Mutations in a minibinder against a Pseudomonas adhesin

The target was an adhesin from Pseudomonas, possibly a single domain of the protein.

Target sequence: MVDIRRLPDGRTVWLKKGTDAAGLQHIYKRHEVDFVNKDISRNDISTVVMNALERGQVIGTNGSANVYRITYNGVEQNITVGVGSNGFVVRANPVSSWKPLP

Starting binder sequence: MSDFTPLEERAYRAFLEFEREEGVSFSEDLLDQFARGFAGPNPNGSMIITEEEKEAFRRIARES

The predicted pose of the binder on its target:
């Protein structure tokens, strides 16, 4: 287990190393470059993702996943995080566009 | 009665032991979430809560 947080709504969310298909290894494989291009180093990805879930403001959606706005190292970041029905982080990446809240 | 898989049942038991060892108490809803989350996508099948993980659960106990 990499990290766990209790969200403001009472749910628990889990980040595990996972596989190429889901979890932190999937995030690295698919999106490490995207995070690095936003000045979020590989070593900080897990913290940024979990901080987004715990403390981020939901600003919209990217597909079925929420987009969270968070400040990281003084910089505003917009991160989509997909969480399965069992509370597991499946995917995450920075985004530049999203469907706004209704 | 919860419909836990065998792995979820092992995780649940591990959290009951954590409560006893640490002197903390989680709600039944939170224990259910822990069992299902800790057991779910677990490539090694171990239900041992590591020392690093224990600090996260202690924090949740204090905040609950």
């Amino acid at each position: 287990m990499v990290d766990i947080r209790r969200l403001p709504d009472g749910r628990t969310v889990w980040l595990k190393k996972g596989t190429d298909a889901a979890g932190l290894q999937h995030i690295y494989k698919r999106h490490e470059v995207d995070f690095v291009n936003k000045d979020i180093s590989r070593n900080d990805i897990s913290t940024v993702v979990m901080n987004a879930l715990e403390r981020g403001q939901v600003i919209g959606t990217n597909g079925s996943a929420n987009v969270y706005r968070i400040t990281y190292n003084g910089v505003e970041q917009n991160i989509t995080v997909g969480v399965g029905s069992n509370g597991f982080v499946v995917r995450a990446n920075p985004v530049s566009s999203w469907k706004p809240l209704p | 009665m919860s419909d836990f898989t065998p792995l979820e049942e092992r995780a649940y038991r591990a959290f009951l032991e954590f409560e006893r060892e640490e002197g903390v108490s989680f709600s039944e809803d939170l224990l259910d979430q822990f069992a299902r989350g800790f057991a779910g996508p677990n490539p090694n099948g171990s239900m041992i809560i590591t020392e690093e993980e224990k600090e996260a659960f202690r924090r949740i106990a204090r905040e609950s």

All structures and outcomes here were computed, and no affinity was measured.

Mutant 1 combined G37L/F38E in the binder's second helix with E53V in its third. The starting design, which served as the running best, could not be placed reliably on the target, so the old residues had no known contacts. The combination was predicted to be damaging, and its placement was also uncertain. Trading an aromatic ring for a charge at 38 may have removed useful nonpolar surface.

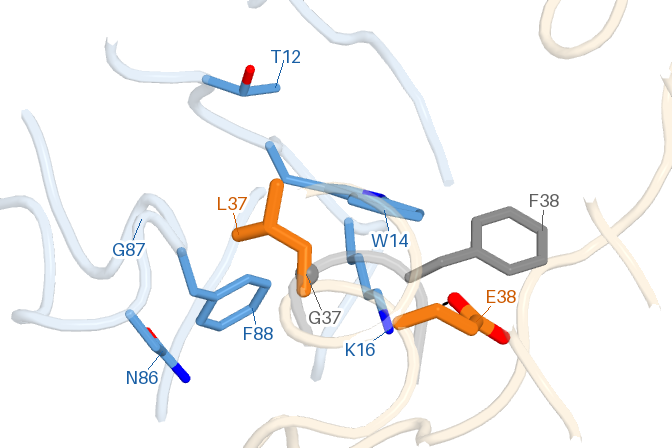
G37L/F38E near target T12, W14, K16 and F88, with old side chains in gray, new ones in orange and target residues in blue. These views use one predicted model apiece and draw its polar contacts as dashes; the text counts only contacts that most of the models share.

Mutant 2, F15Y/L30W/G40V, changed one position in the first helix and two in the second, none with an established target partner. It was predicted to be damaging, and no dependable binding mode emerged. All three side chains grew, so crowding was a possible cause.

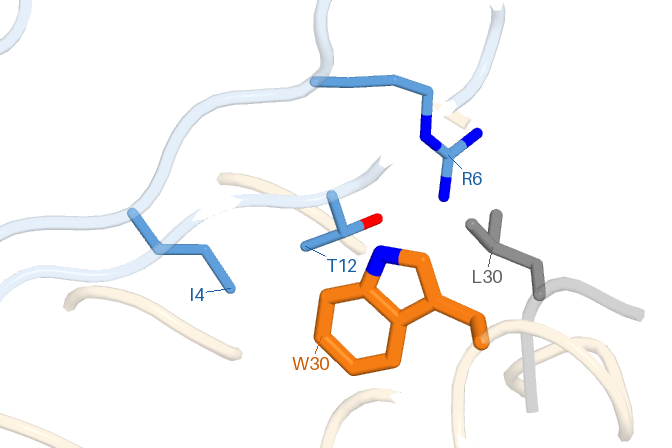
L30W with target I4, R6 and T12.

Mutant 3 was G37K, which put a long, positively charged side chain in place of a second-helix glycine whose contacts were unknown. The prediction was that this was damaging. The complex remained ill-defined, though this result and the earlier G37L combination suggested that a large residue might fit poorly here.

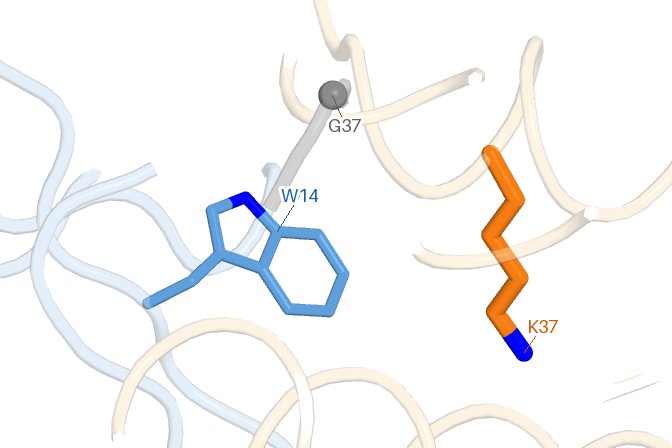
G37K beside target W14, with the old binder superposed on the new pose.

Mutant 4, Q33M, replaced a second-helix glutamine that had no assignable contacts. This was predicted to be damaging, and the binder's position stayed unresolved. Methionine has a similar length but lacks the amide, so hydrogen-bonding ability may have mattered at 33.

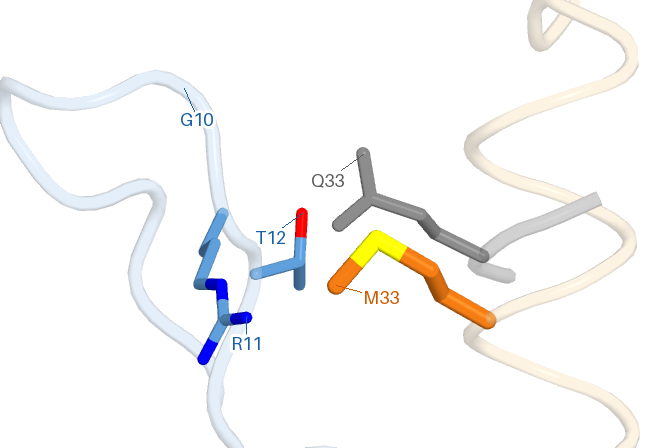
Q33M with target G10, R11 and T12.

Mutant 5, F15V/F38W/F57Y, altered a phenylalanine in each helix, none of them reliably located against the target. Together the mutations were predicted to be damaging. No trustworthy interface appeared, and the effects of shrinking one side chain, enlarging another and adding a hydroxyl to the third could not be separated.

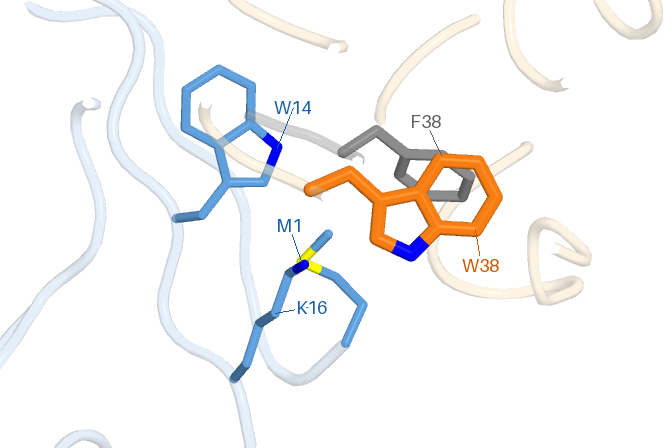
F38W with target M1, W14 and K16.

Mutant 6 carried Q33F, an aromatic ring in place of the second-helix glutamine, whose partners were still unknown. It was predicted to be damaging and gave no credible pose. As with methionine, the loss of the polar amide was a plausible reason.

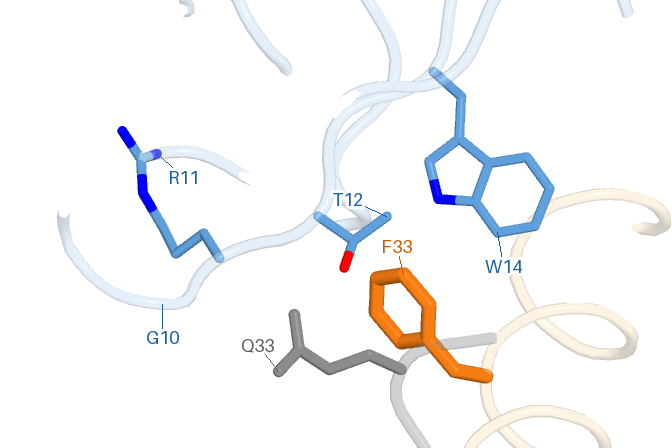
Q33F with target G10, R11, T12 and W14.

Mutant 7 was Q33L/I60V/S64Y, spanning the second helix, the third helix and the C-terminal tail, where no contacts had been established. The set was predicted to be damaging. Its docking was uncertain, and although the result fitted the pattern of nonpolar residues at 33, the shorter V60 or bulkier Y64 could also have contributed.

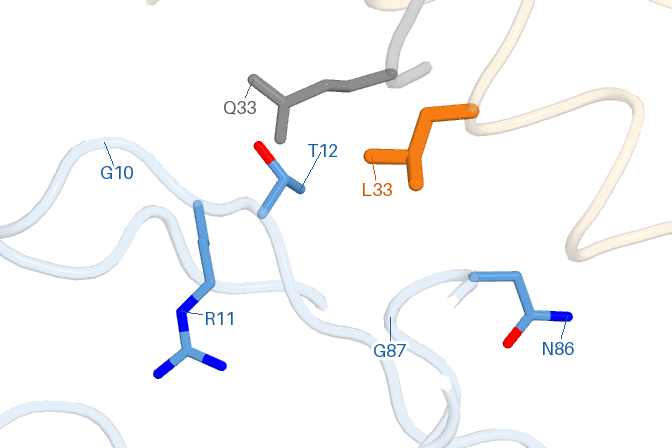
Q33L with target G10, R11 and T12.

Mutant 8, Q33N/F34L/E53D, trimmed two neighbors in the second helix and a glutamate in the third, all without defined partners. These mutations were predicted to be tolerated, with no real gain, and the running best was unchanged. The pose was still unreliable. Each mutation kept its residue's general character (amide, nonpolar or acidic), which may explain the neutral result.

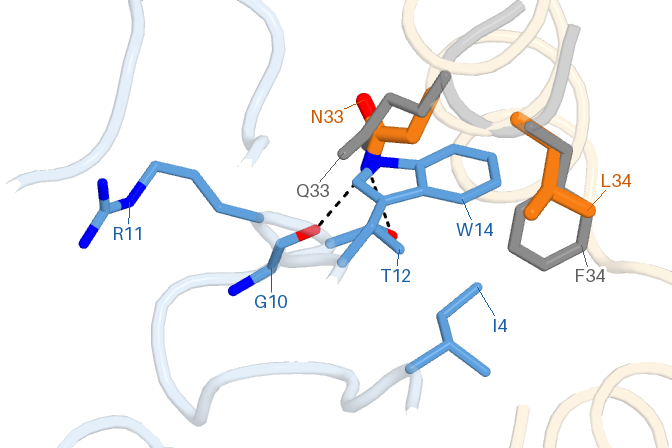
Q33N/F34L with target I4, G10, R11, T12 and W14.

Mutant 9 placed Q33T/A39D/P41R along the second helix, where the original residues had no dependable contacts. The outcome was predicted to be damaging. With the binder still not convincingly docked, neither the lost amide nor the added charges could be singled out.

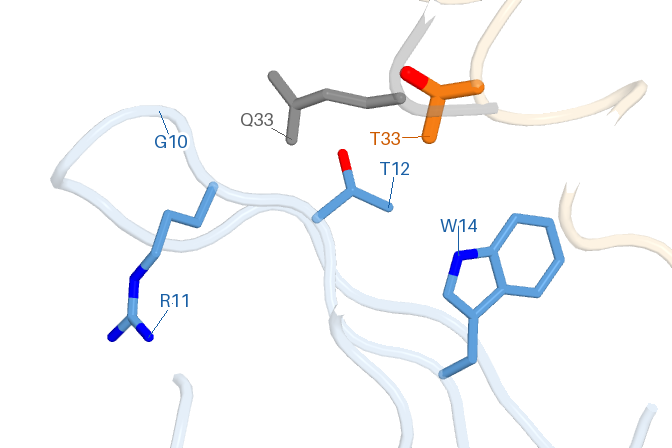
Q33T with target G10, R11, T12 and W14.

Mutant 10, F57L, exchanged a third-helix ring of unknown contacts for a smaller aliphatic group. That exchange was predicted to be damaging. The placement remained doubtful, but since leucine is also hydrophobic, the size or flat shape of phenylalanine may have counted.

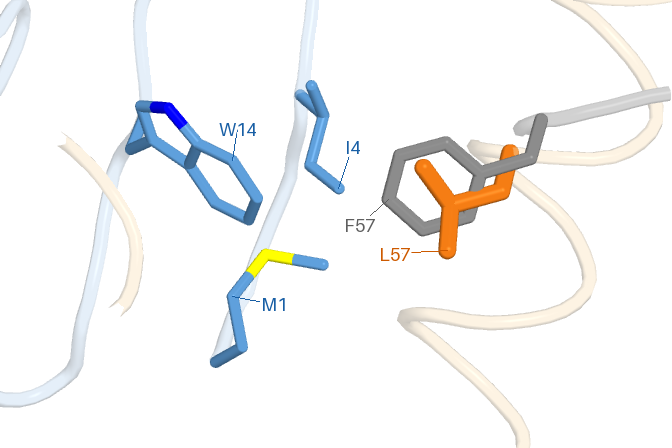
F57L with target M1, I4 and W14.

Mutant 11 joined F34M/F38W in the second helix to A56L in the third, again at sites with no known target neighbors. It was predicted to be tolerated, but neither settled the pose nor displaced the running best. All three positions stayed nonpolar, and the result hinted that F38W alone had not been responsible for the outcome of mutant 5.

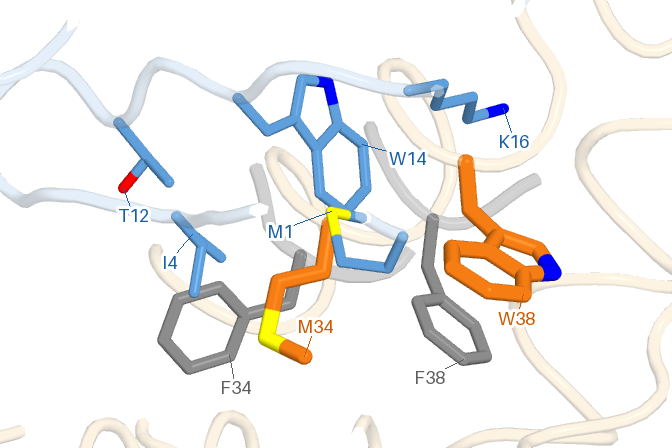
F34M/F38W with target M1, I4, T12, W14 and K16.

Mutant 12 was F57K, which put a flexible, charged side chain in place of the third-helix phenylalanine, still without assigned partners. The mutation was predicted to be damaging, and no firm pose resulted. Taken with F57L, it suggested that this position preferred its aromatic ring.

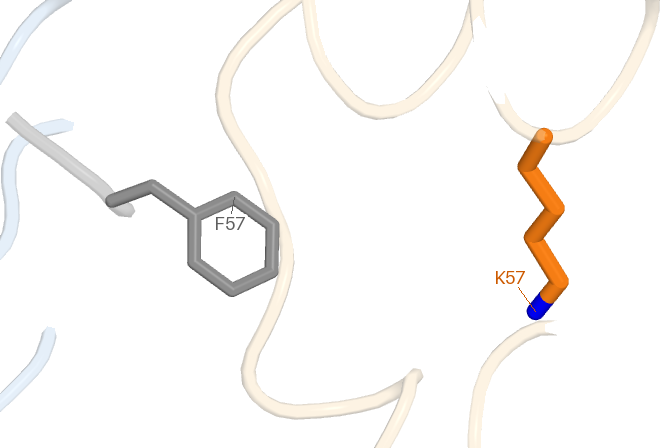
F57K, with the old binder superposed on the new pose and no target residue close enough to draw.

Mutant 13, Q33F/G37K/G40A, changed three residues on roughly one face of the second helix, none with established contacts. This grouping was predicted to be damaging and left the interface undefined. Q33F and G37K had each been unfavorable alone, so little could be learned about G40A.

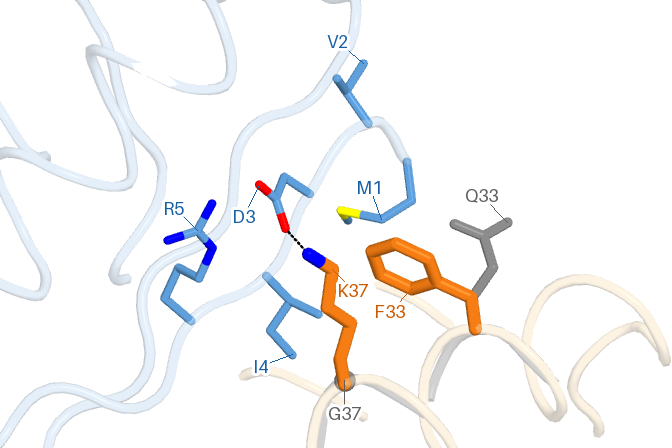
Q33F/G37K near target residues M1 through R5, with the old binder superposed on the new pose.

Mutant 14 carried F38L/A39Q in the second helix and E53P in the third, where the old residues' partners were likewise undetermined. It was predicted to be damaging, and could not be docked with any certainty. Proline lacks a backbone NH and may have disturbed the third helix, though losing the ring at 38 was another candidate.

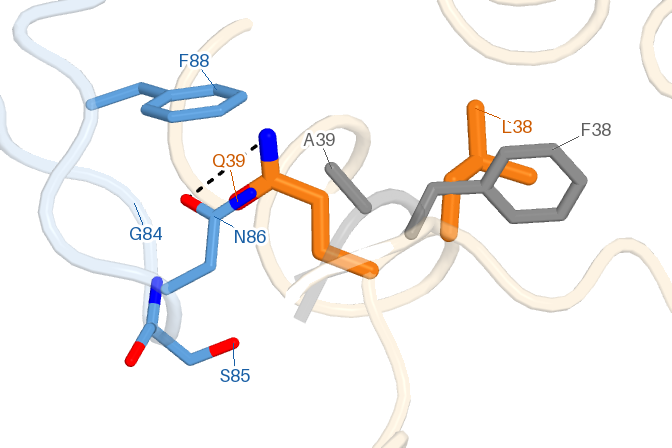
F38L/A39Q near target G84, S85, N86 and F88, with the old binder superposed on the new pose.

Mutant 15, D32A/G40E/P41A, replaced an aspartate, a glycine and a proline in the second helix, none with known contacts. It was predicted to be strongly advantageous and became the running best, so all three mutations were carried forward. The binder now had a well-defined pose, in which E40 and A41 lay against the target's loop residue F88, while A32 made no consistent contact. Glycine and proline both tend to destabilize helices, so replacing them may have steadied this segment while supplying nonpolar surface for the F88 ring. The share of each mutation was not isolated.

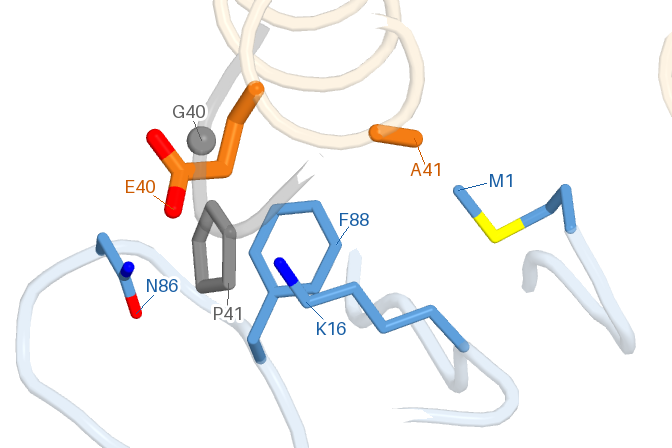
G40E/P41A with target M1, K16, N86 and F88.

Mutant 16 was E63R, in the third helix of the new running best, where the glutamate sat near the target's similarly charged E54. The reversal was predicted to be severely damaging and was not kept. R63 did form a salt bridge with target E54, so the contacts did not explain the loss. One possibility was that another positive charge near the binder's own R59 and R62 unsettled the helix.

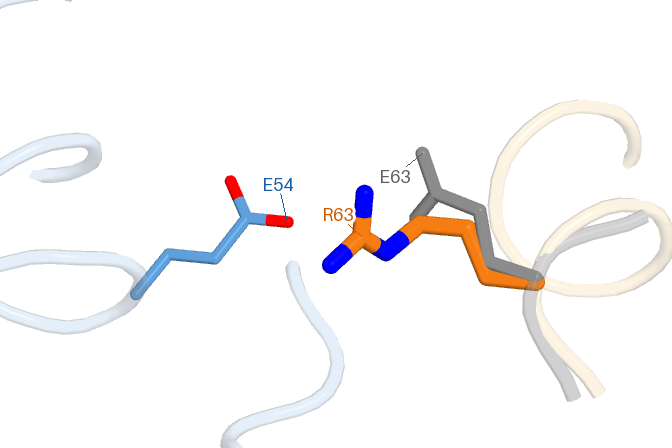
E63R with target E54.

Mutant 17, I48V, shortened a binder loop residue that had no persistent contact with the target. It was predicted to be tolerated, and the running best stayed as it was. V48 likewise made no lasting contact, which probably explained the neutral result. Elsewhere, binder R59 gained a salt bridge to target D3, without evident benefit.

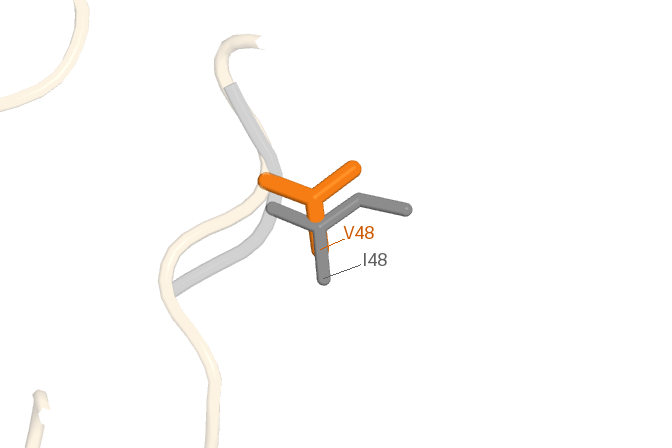
I48V, with no target residue close enough to draw.

Mutant 18 was F34L, at a second-helix position where phenylalanine rested against the target's strand residues T12 and W14. The mutation was predicted to be advantageous and was carried forward in a new running best. L34 kept the contact with W14 but not with T12. Binder F57 now reached target M1, and binder R59 gained a salt bridge to target D3 and a hydrogen bond to the backbone of target I4. The smaller side chain may have let the third helix settle closer to the target's N-terminal segment. The salt bridge alone was an unlikely explanation, since it had also appeared with I48V. F34L had shown no benefit in mutant 8, but there it accompanied other mutations in a binder without a defined pose.

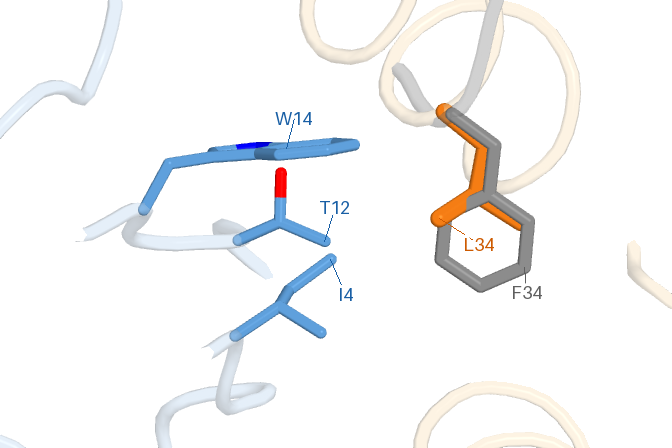
F34L with target I4, T12 and W14.

Mutant 19 combined F38M/E40R in the second helix with E63Y in the third. In the running best, F38 leaned on target W14, and E63 lay near target E54. E40 formed a salt bridge with target K16, hydrogen-bonded to N86 and touched F88. The combination was predicted to be highly damaging and was not kept. M38 only grazed W14, and R40 lay against N86 and F88 without the salt bridge or hydrogen bond. Y63 had no stable partner. Binder S64 lost its hydrogen bond to target R6, while binder E53 gained one to the backbone of target M1. Weaker packing on W14 and a positive charge near K16 were both plausible causes, as was removing E63, but their effects could not be separated.

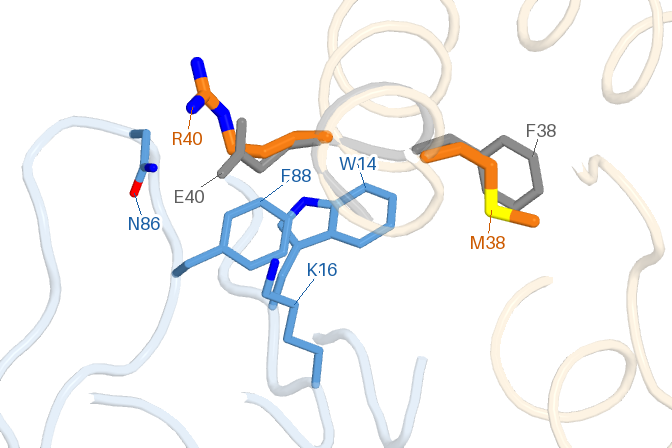
F38M/E40R with target W14, K16, N86 and F88.

The best design overall was mutant 18, which carried D32A/F34L/G40E/P41A. It was predicted to be far better than the starting design, and its interface was modelled with confidence.

Final binder sequence: MSDFTPLEERAYRAFLEFEREEGVSFSEDLLAQLARGFAEANPNGSMIITEEEKEAFRRIARES

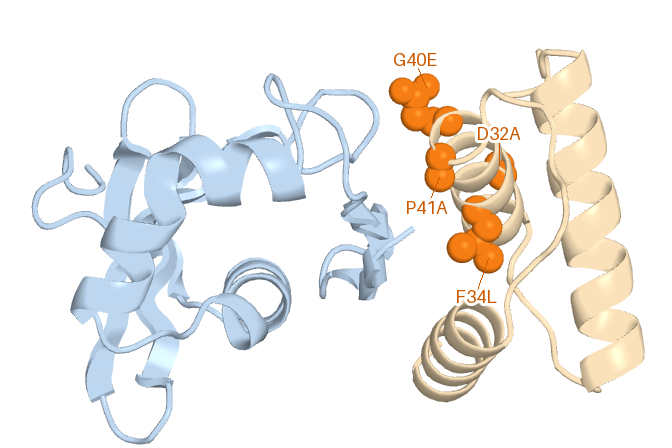
The final complex, with the target in pale blue, the binder in pale orange and side chains that differ from the start as orange spheres.

The predictions favored a binder that covered the target's W14 and nearby I4 and M1 with nonpolar side chains from its second and third helices. Binder L34, F38 and F57 met W14, F57 also touched M1 and I4, and I60 lay against I4. Leucine was preferred to phenylalanine at 34, whereas phenylalanine was preferred to leucine or lysine at 57. An aromatic residue also appeared suitable at 38, although that position was never changed alone. At the target's F88 loop, the predictions favored E40 with A41, a small nonpolar neighbor, and the acidic side chain could pair with target K16 and N86.

Polar contacts lined this patch. Binder Q33 hydrogen-bonded to the backbone of target G10 and T12 and to the T12 side chain, which suggested keeping an amide there. Binder R59 paired with target D3, and binder L30 and S64 met target R6 through packing and a hydrogen bond, respectively. The predictions argued against methionine or phenylalanine at 33, lysine at 37 and arginine at 63, despite its salt bridge to target E54, and less directly against a positive charge at 40. The evidence at 33, 37 and 57 was the more tentative for having come from designs without a reliable pose.